Researcher: The target is an HNH endonuclease from unclassified Caudoviricetes.

Target sequence: MILLVDDEEVWAEVAGFPDYAVSTHGRVRNVRTHAVLRPRNNSYGYTRVGLRKDGKTHDLYVHHLVAKAFITGYYPGVQIRHANDNSDNSANNLRFRRGVRMGRLRSQPQRARARKVRIIETGEVFLTVENCAKYIGGDVSSIYRVLRGERVSHKGLSFEYYYEEYDGRD

Starting binder: MEIPLEKYGVRLSIKDGKPGLVKEPDVKLSEEAEDDFQLLKKEFAAALEAKPNATEEEFEEILKIQGFKAKHIFKLGEEEQ

Computed backbone of the complex, before any changes:
């Protein structure tokens, strides 16, 4: 029979938000005060928290914070599925939608070599502008306008094309 | 700290002075889980490089996170069977 071992709560820094930590149980806390943030649920049961950075509040989905910290293979724009209740953001309740991660299983032909895009403020990289738009709750054409220099920002974020780091390794 | 690495046939090893994760040769994973484990090894190496002067406490936190990620990989492998 199976068993996966029980679930000691593990905490990790929220990438891009060093004043906050996220746990394997879907909790988010301020690292200085230890105050656990009260999340807000939408009508579909998805949970968001407001994280402060540089004098601004960023409203982020808890399941993305958890998956990024604790599930291998996370990439910005990945579709995340709750196995059970949409309000249960423990890492053990989260799954990546298969096939989207690699584009390899069986998929519609992807447009060849869609260029990757990076959110400058968070450093997160997406395989396509479409994935980025879904992640931020925005739209593709607005992101392209920022990329072309026609707008300064979209959803309070800035973007650049990402061409695999030029660190000279690999 | 309790990292359940050994339960999954994964252990910490030192190679050229660098710690890394090694899966026992006879542990079989699905193709997807094997890909995820190779990614986990790269993520572990990157976490160590990001904190070359990690305190013992910081290193233990890295190990706890990596252990949880390994457990998650194996849990998904079980559910796919």
């Amino acid at each position: 029979m199976i068993l996966l071992v029980d679930d000691e709560e593990v905490w990790a820094e929220v990438a891009g938000f060093p004043d906050y930590a996220v746990s394997t149980h879907g909790r988010v806390r301020n690292v200085r005060t230890h105050a656990v943030l009260r999340p807000r649920n939408n009508s579909y049961g998805y949970t968001r928290v407001g994280l402060r950075k540089d004098g601004k509040t960023h409203d982020l989905y808890v399941h993305h914070l958890v998956a990024k910290a604790f599930i291998t293979g996370y990439y910005p724009g990945v579709q995340i599925r709750h196995a059970n209740d949409n309000s249960d953001n423990s890492a053990n309740n989260l799954r990546f939608r298969r096939g989207v991660r690699m584009g390899r299983l069986r998929s519609q032909p992807q447009r060849a070599r869609a260029r990757k895009v990076r959110i400058i403020e968070t450093g997160e990289v997406f395989l396509t502008v479409e994935n980025c738009a879904k992640y931020i709750g925005g739209d593709v054409s607005s992101i392209y306008r920022v990329l072309r220099g026609e707008r300064v920002s979209h959803k309070g974020l800035s973007f650049e094309y990402y061409y695999e780091e030029y660190d000279g390794r690999d | 700290m309790e990292i359940p690495l050994e339960k999954y046939g994964v252990r910490l090893s030192i190679k050229d002075g660098k710690p890394g994760l090694v899966k026992e040769p006879d542990v079989k994973l699905s193709e997807e889980a094997e890909d995820d484990f190779q990614l986990l090894k790269k993520e572990f190496a990157a976490a160590l490089e990001a904190k070359p002067n990690a305190t013992e406490e910081e290193f233990e936190e890295i190990l706890k996170i990596q252990g949880f990620k390994a457990k998650h990989i194996f849990k998904l492998g079980e559910e796919e069977q």

Modeller: All structures and outcomes here are a model's predictions, plausible but not confirmed by measurement.

Researcher: The first design changes the binder's valine 22 to serine, glutamine 66 to histidine and glycine 67 to alanine. None of the old residues steadily touches the target. What happens?

Modeller: It is superior by the score and becomes the reference, on which edits build. The pose shifts, and binder Ala67 meets target Leu4 while binder Lys75 leaves it. Alanine may steady the second helix and add nonpolar contact, but no edit is isolated.

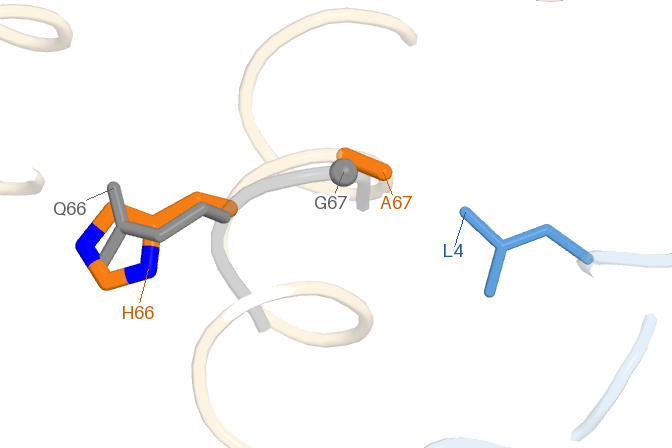
Glycine 67 to alanine and glutamine 66 to histidine with target Leu4, showing old side chains gray, new ones orange and target residues blue. Each close-up shows one of several predicted models, with close polar atoms joined by dashes; the text counts only contacts that most of the models share.

Researcher: What about leucine 5 to serine, where the binder has no stable contact?

Modeller: The score is level, so the reference stays. Serine makes no lasting contact either.

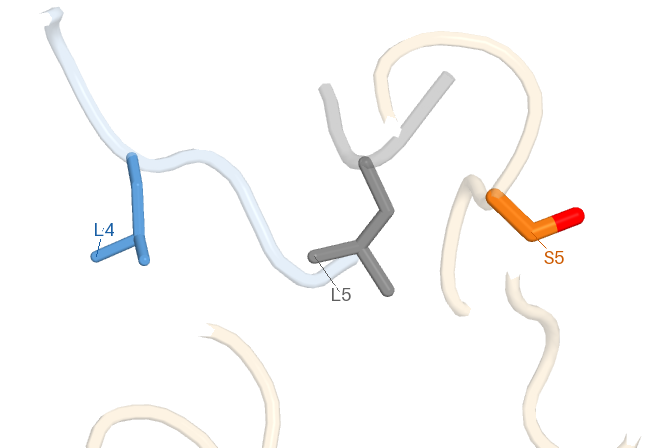
Leucine 5 to serine, with target Leu4.

Researcher: Binder Lys75 grazes target Asn92. How does lysine 75 to isoleucine fare?

Modeller: About the same, and it is not kept. Isoleucine finds no partner, suggesting that the faint contact matters little.

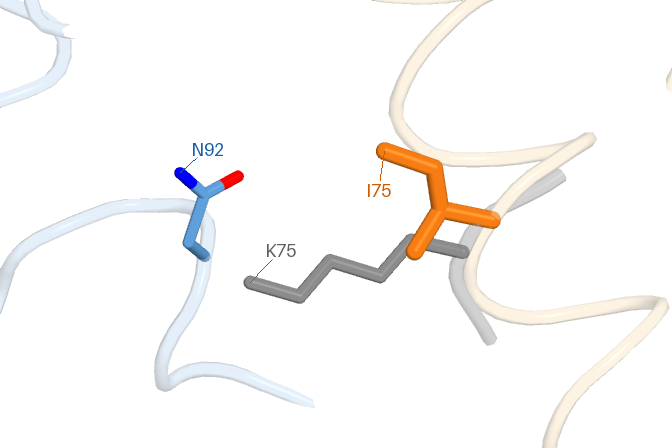
Lysine 75 to isoleucine, with target Asn92.

Researcher: Take glutamate 32 to glutamine, glutamate 43 to arginine and leucine 63 to phenylalanine. The old residues respectively form a salt bridge with target Arg98, brush target Thr72 and Gly73, and rest against target Ile2.

Modeller: That design is far inferior by the score and is dropped. Binder Gln32 and Arg43 lose those contacts, Phe63 retains target Ile2, and binder Tyr8 gains a hydrogen bond to target Asp6. Altered charge or added bulk could be responsible, but their effects cannot be separated.

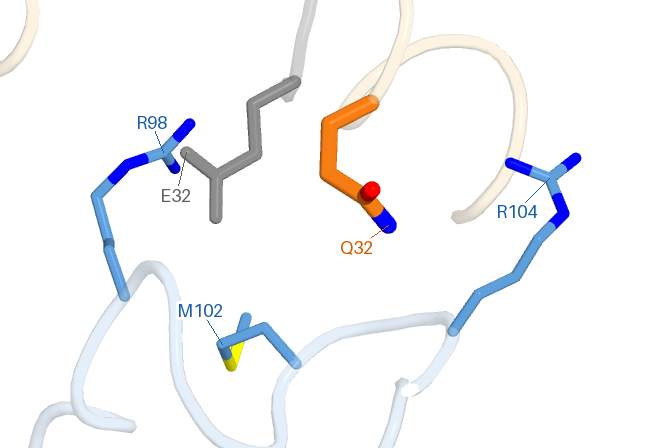
Glutamate 32 to glutamine, with target Arg98, Met102 and Arg104.

Researcher: And leucine 5 to phenylalanine with isoleucine 65 to leucine? Binder Leu5 has no steady partner, while Ile65 sits against target Ala12 and Phe70.

Modeller: By the score it is inferior, so the reference holds. Binder Leu65 keeps target Phe70 but loses Ala12, while binder Lys7 gains a salt bridge to target Asp6. Leucine's different branching may fit this nonpolar patch less well, though this design alone cannot assign blame.

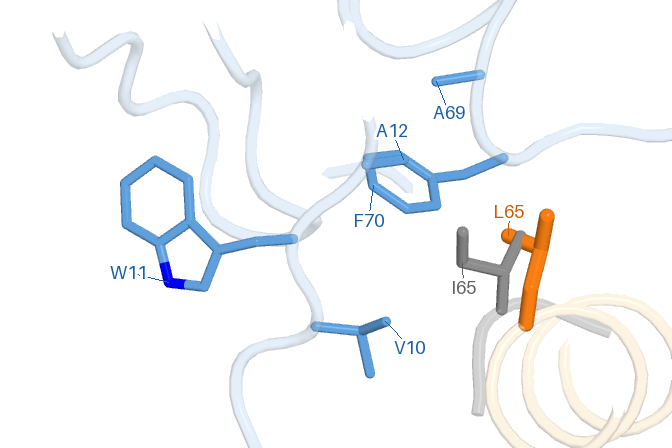
Isoleucine 65 to leucine, with target Val10, Trp11, Ala12, Ala69 and Phe70.

Researcher: Binder Lys69 lies against target Phe70. What does lysine 69 to tyrosine do?

Modeller: The result is greatly inferior by the score and is discarded. No reliable pose emerges, so new contacts are unknown. Perhaps a rigid ring cannot fit where lysine's flexible chain does.

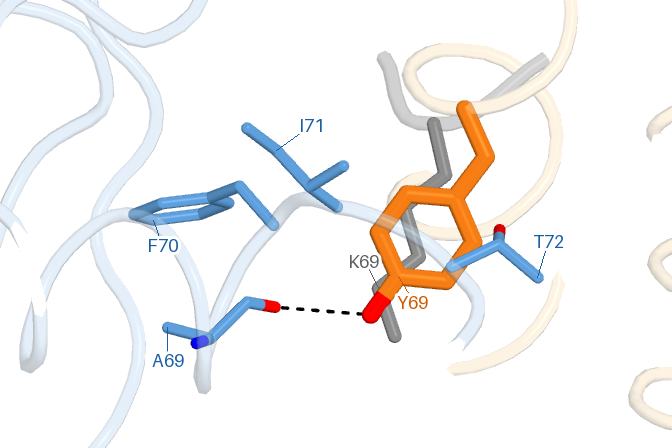
Lysine 69 to tyrosine, with target Ala69, Phe70, Ile71 and Thr72.

Researcher: What about leucine 5 to phenylalanine alone, starting from no steady contact?

Modeller: It roughly ties with the reference, which stays. Binder Phe5 remains unengaged, though binder Glu2 reaches target Met1 and binder Pro4 reaches target Ile2. This points to isoleucine 65 to leucine as the likely cause of that pair's decline.

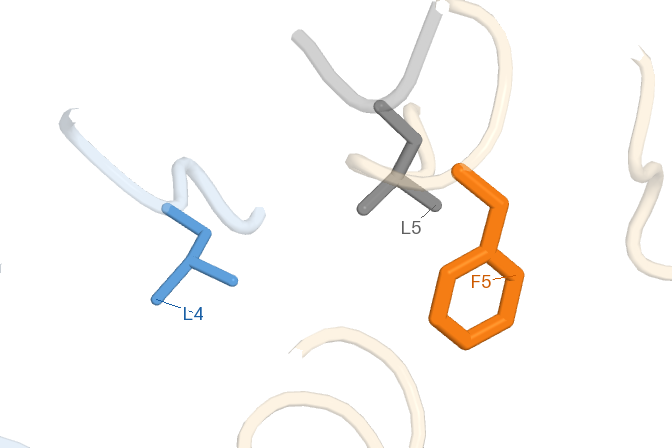
Leucine 5 to phenylalanine, with target Leu4.

Researcher: Consider histidine 72 to tyrosine and glycine 77 to asparagine. Binder His72 touches target Ile71 and hydrogen-bonds to the backbone of target Ala91 and Leu94; binder Gly77 has no stable contact.

Modeller: This design is superior by the score and becomes the reference. Binder Tyr72 keeps the target Ile71 contact and Leu94 bond but not the Ala91 bond, and binder Ile73 loosens from target Thr72. The larger ring may fill the site better, or replacing glycine may stiffen the helix; the contacts alone do not explain the gain.

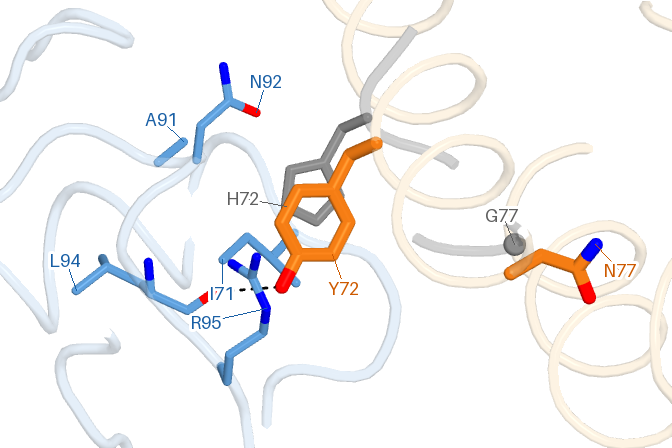
Histidine 72 to tyrosine and glycine 77 to asparagine, with target Ile71, Ala91, Asn92, Leu94 and Arg95.

Researcher: Binder Lys42 has no regular target partner. Does lysine 42 to glutamate matter?

Modeller: The score hardly moves, and the edit is left behind. Binder Glu42 also lacks a partner. Binder Glu32 loses its salt bridge to target Arg98, so that bridge seems dispensable.

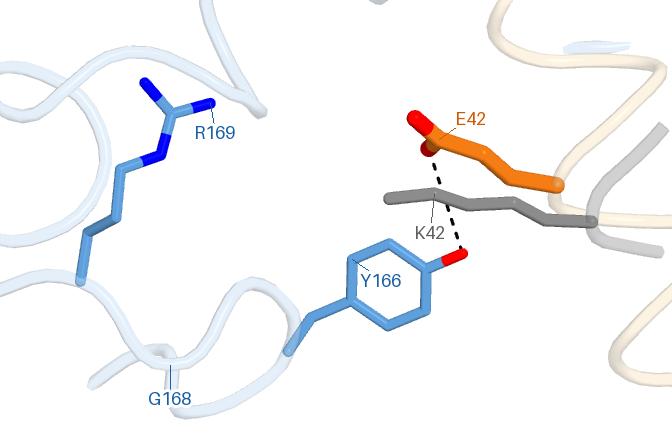
Lysine 42 to glutamate, with target Tyr166, Gly168 and Arg169.

Researcher: How about isoleucine 3 to phenylalanine and leucine 39 to glutamate? Binder Ile3 skims target Ile2, and binder Leu39 leans on target Thr72.

Modeller: The design is comparable by the score, and neither edit is kept. Binder Phe3 has no steady contact, Glu39 still meets target Thr72, and binder Lys64 settles against target Glu8. Glutamate's carbon stem may stand in for leucine.

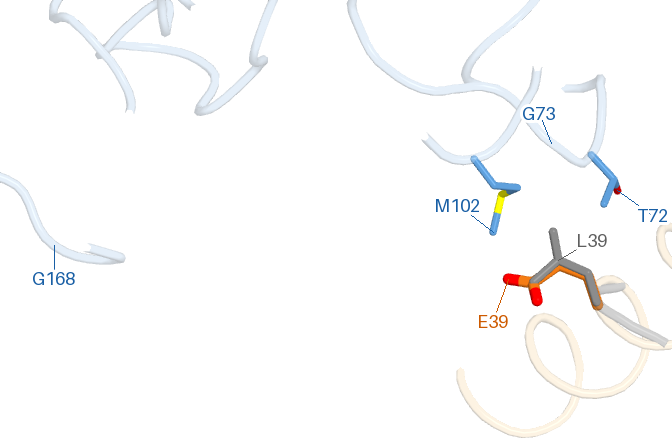
Leucine 39 to glutamate, with target Thr72, Gly73, Met102 and Gly168.

Researcher: Now alanine 67 to aspartate and isoleucine 73 to phenylalanine. In this reference, binder Ala67 lacks a steady contact and Ile73 only brushes target Thr72.

Modeller: The pair is inferior by the score and is rejected. Neither new residue engages, and the pose shifts, with binder Leu40 touching target Thr72 and binder Glu43 hydrogen-bonding to it. Aspartate may weaken the helix or repel target Asp6, though phenylalanine's bulk could also contribute.

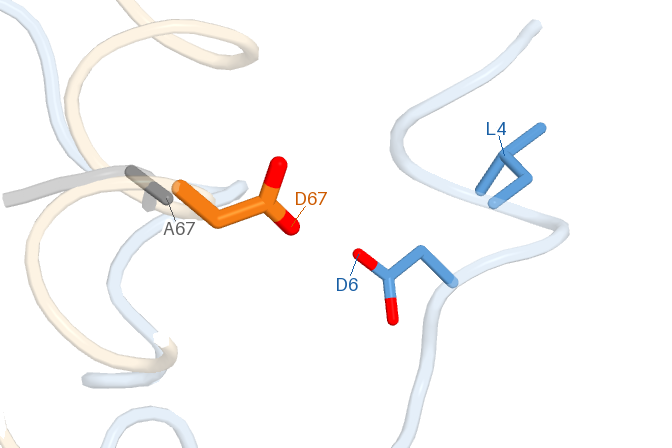
Alanine 67 to aspartate, with target Leu4 and Asp6.

Researcher: What of methionine 1 to tyrosine, leucine 40 to glutamine and phenylalanine 68 to histidine? Binder Met1 is unengaged, Leu40 grazes target Thr72, and binder Phe68 nestles against target Thr24, Phe70 and Ala91.

Modeller: The score is essentially unchanged, so the reference stands. Binder His68 loses target Phe70, while binder Gln40 presses on target Thr72. Binder Tyr1 and Ile3 contact target Ile2, binder Glu2 pairs backbones with it, and binder Pro4 meets target Met1. Gains may offset the loss.

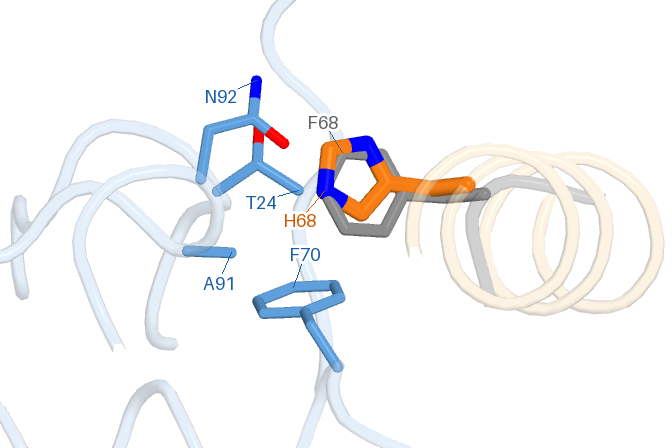
Phenylalanine 68 to histidine, with target Thr24, Phe70, Ala91 and Asn92.

Researcher: Binder Phe59 makes no lasting target contact. What follows from phenylalanine 59 to lysine?

Modeller: By the score this is superior, making it the new reference. Binder Lys59 is equally unengaged, but binder Met1 and Ile3 now lie against target Ile2, and binder Glu2 forms a backbone hydrogen bond with it. The benefit is presumably indirect, perhaps through the placement of the binder's first strand.

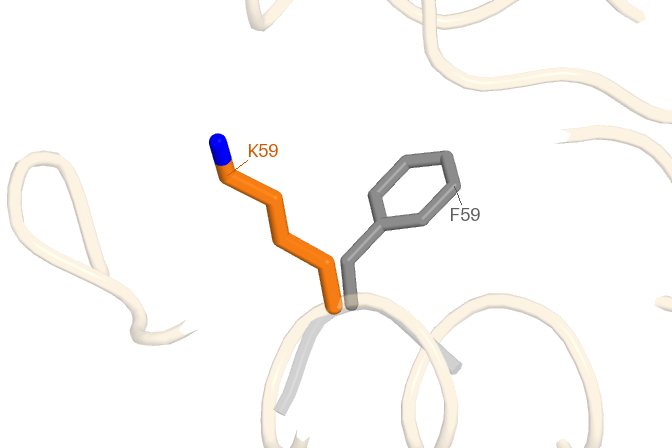
Phenylalanine 59 to lysine, with the old binder overlaid on the new pose and no target residue near enough to draw.

Researcher: And aspartate 35 to threonine with aspartate 36 to glutamate? Binder Asp35 has no steady partner, and Asp36 just reaches target Thr72.

Modeller: They make no real difference to the score and are not retained. Binder Thr35 stays free and Glu36 still only grazes target Thr72, suggesting both are peripheral.

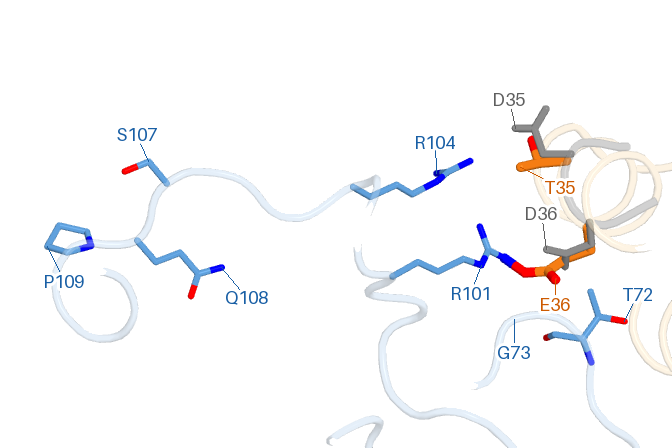
Aspartate 36 to glutamate and aspartate 35 to threonine, with target residues including Thr72, Gly73 and Arg101.

Researcher: Binder Glu79 forms a salt bridge with target Arg95. How does glutamate 79 to tryptophan compare?

Modeller: It is on a par with the reference, which stays. Tryptophan lies against target Asn92 and Arg95, so packing may compensate for the lost charge pair.

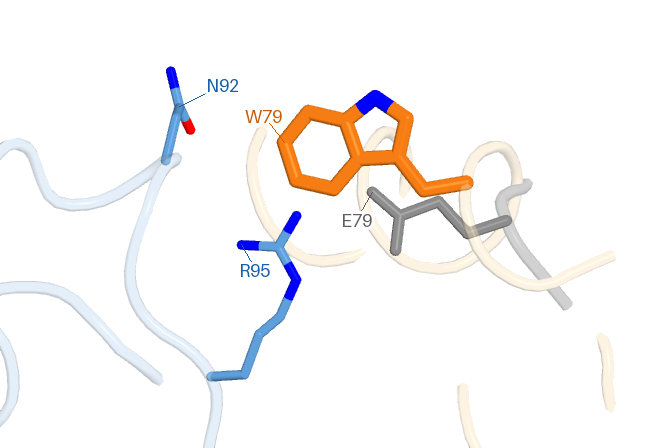
Glutamate 79 to tryptophan, with target Asn92 and Arg95.

Researcher: Which design is best overall?

Modeller: The binder carrying Ser22, Lys59, His66, Ala67, Tyr72 and Asn77. It is far superior to the start by the score, with a confidently predicted interface.

Its sequence: MEIPLEKYGVRLSIKDGKPGLSKEPDVKLSEEAEDDFQLLKKEFAAALEAKPNATEEEKEEILKIHAFKAKYIFKLNEEEQ

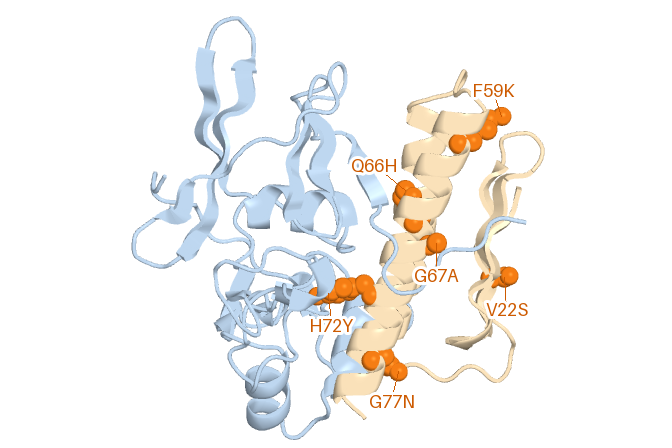
The whole final complex, with the target pale blue, the binder pale orange and side chains differing from the start as orange spheres.

Researcher: What does this target want from a binder?

Modeller: The predictions favor a helix covering target Phe70 and its surroundings. On the binder, that means branched Ile65 reaching target Ala12, a ring at 68 against target Thr24 and Ala91, and flexible Lys69. Binder Tyr72, favored together with Asn77, supplies a polar ring that touches target Ile71 and bonds to the Leu94 backbone.

Around this core, the binder's first strand pairs with target Ile2, and binder Leu39 and Glu43 meet target Thr72. Binder Lys51, Lys64 and Glu79 form salt bridges with target Glu13, Glu8 and Arg95, respectively. Binder positions 5, 39, 75 and 79 tolerate the replacements tried, and lysine is preferred to phenylalanine at 59.

The predictions disfavor tyrosine at binder position 69 and probably leucine at 65. They also argue against binder Asp67 with Phe73, and Gln32 with Arg43 and Phe63, though only as combinations.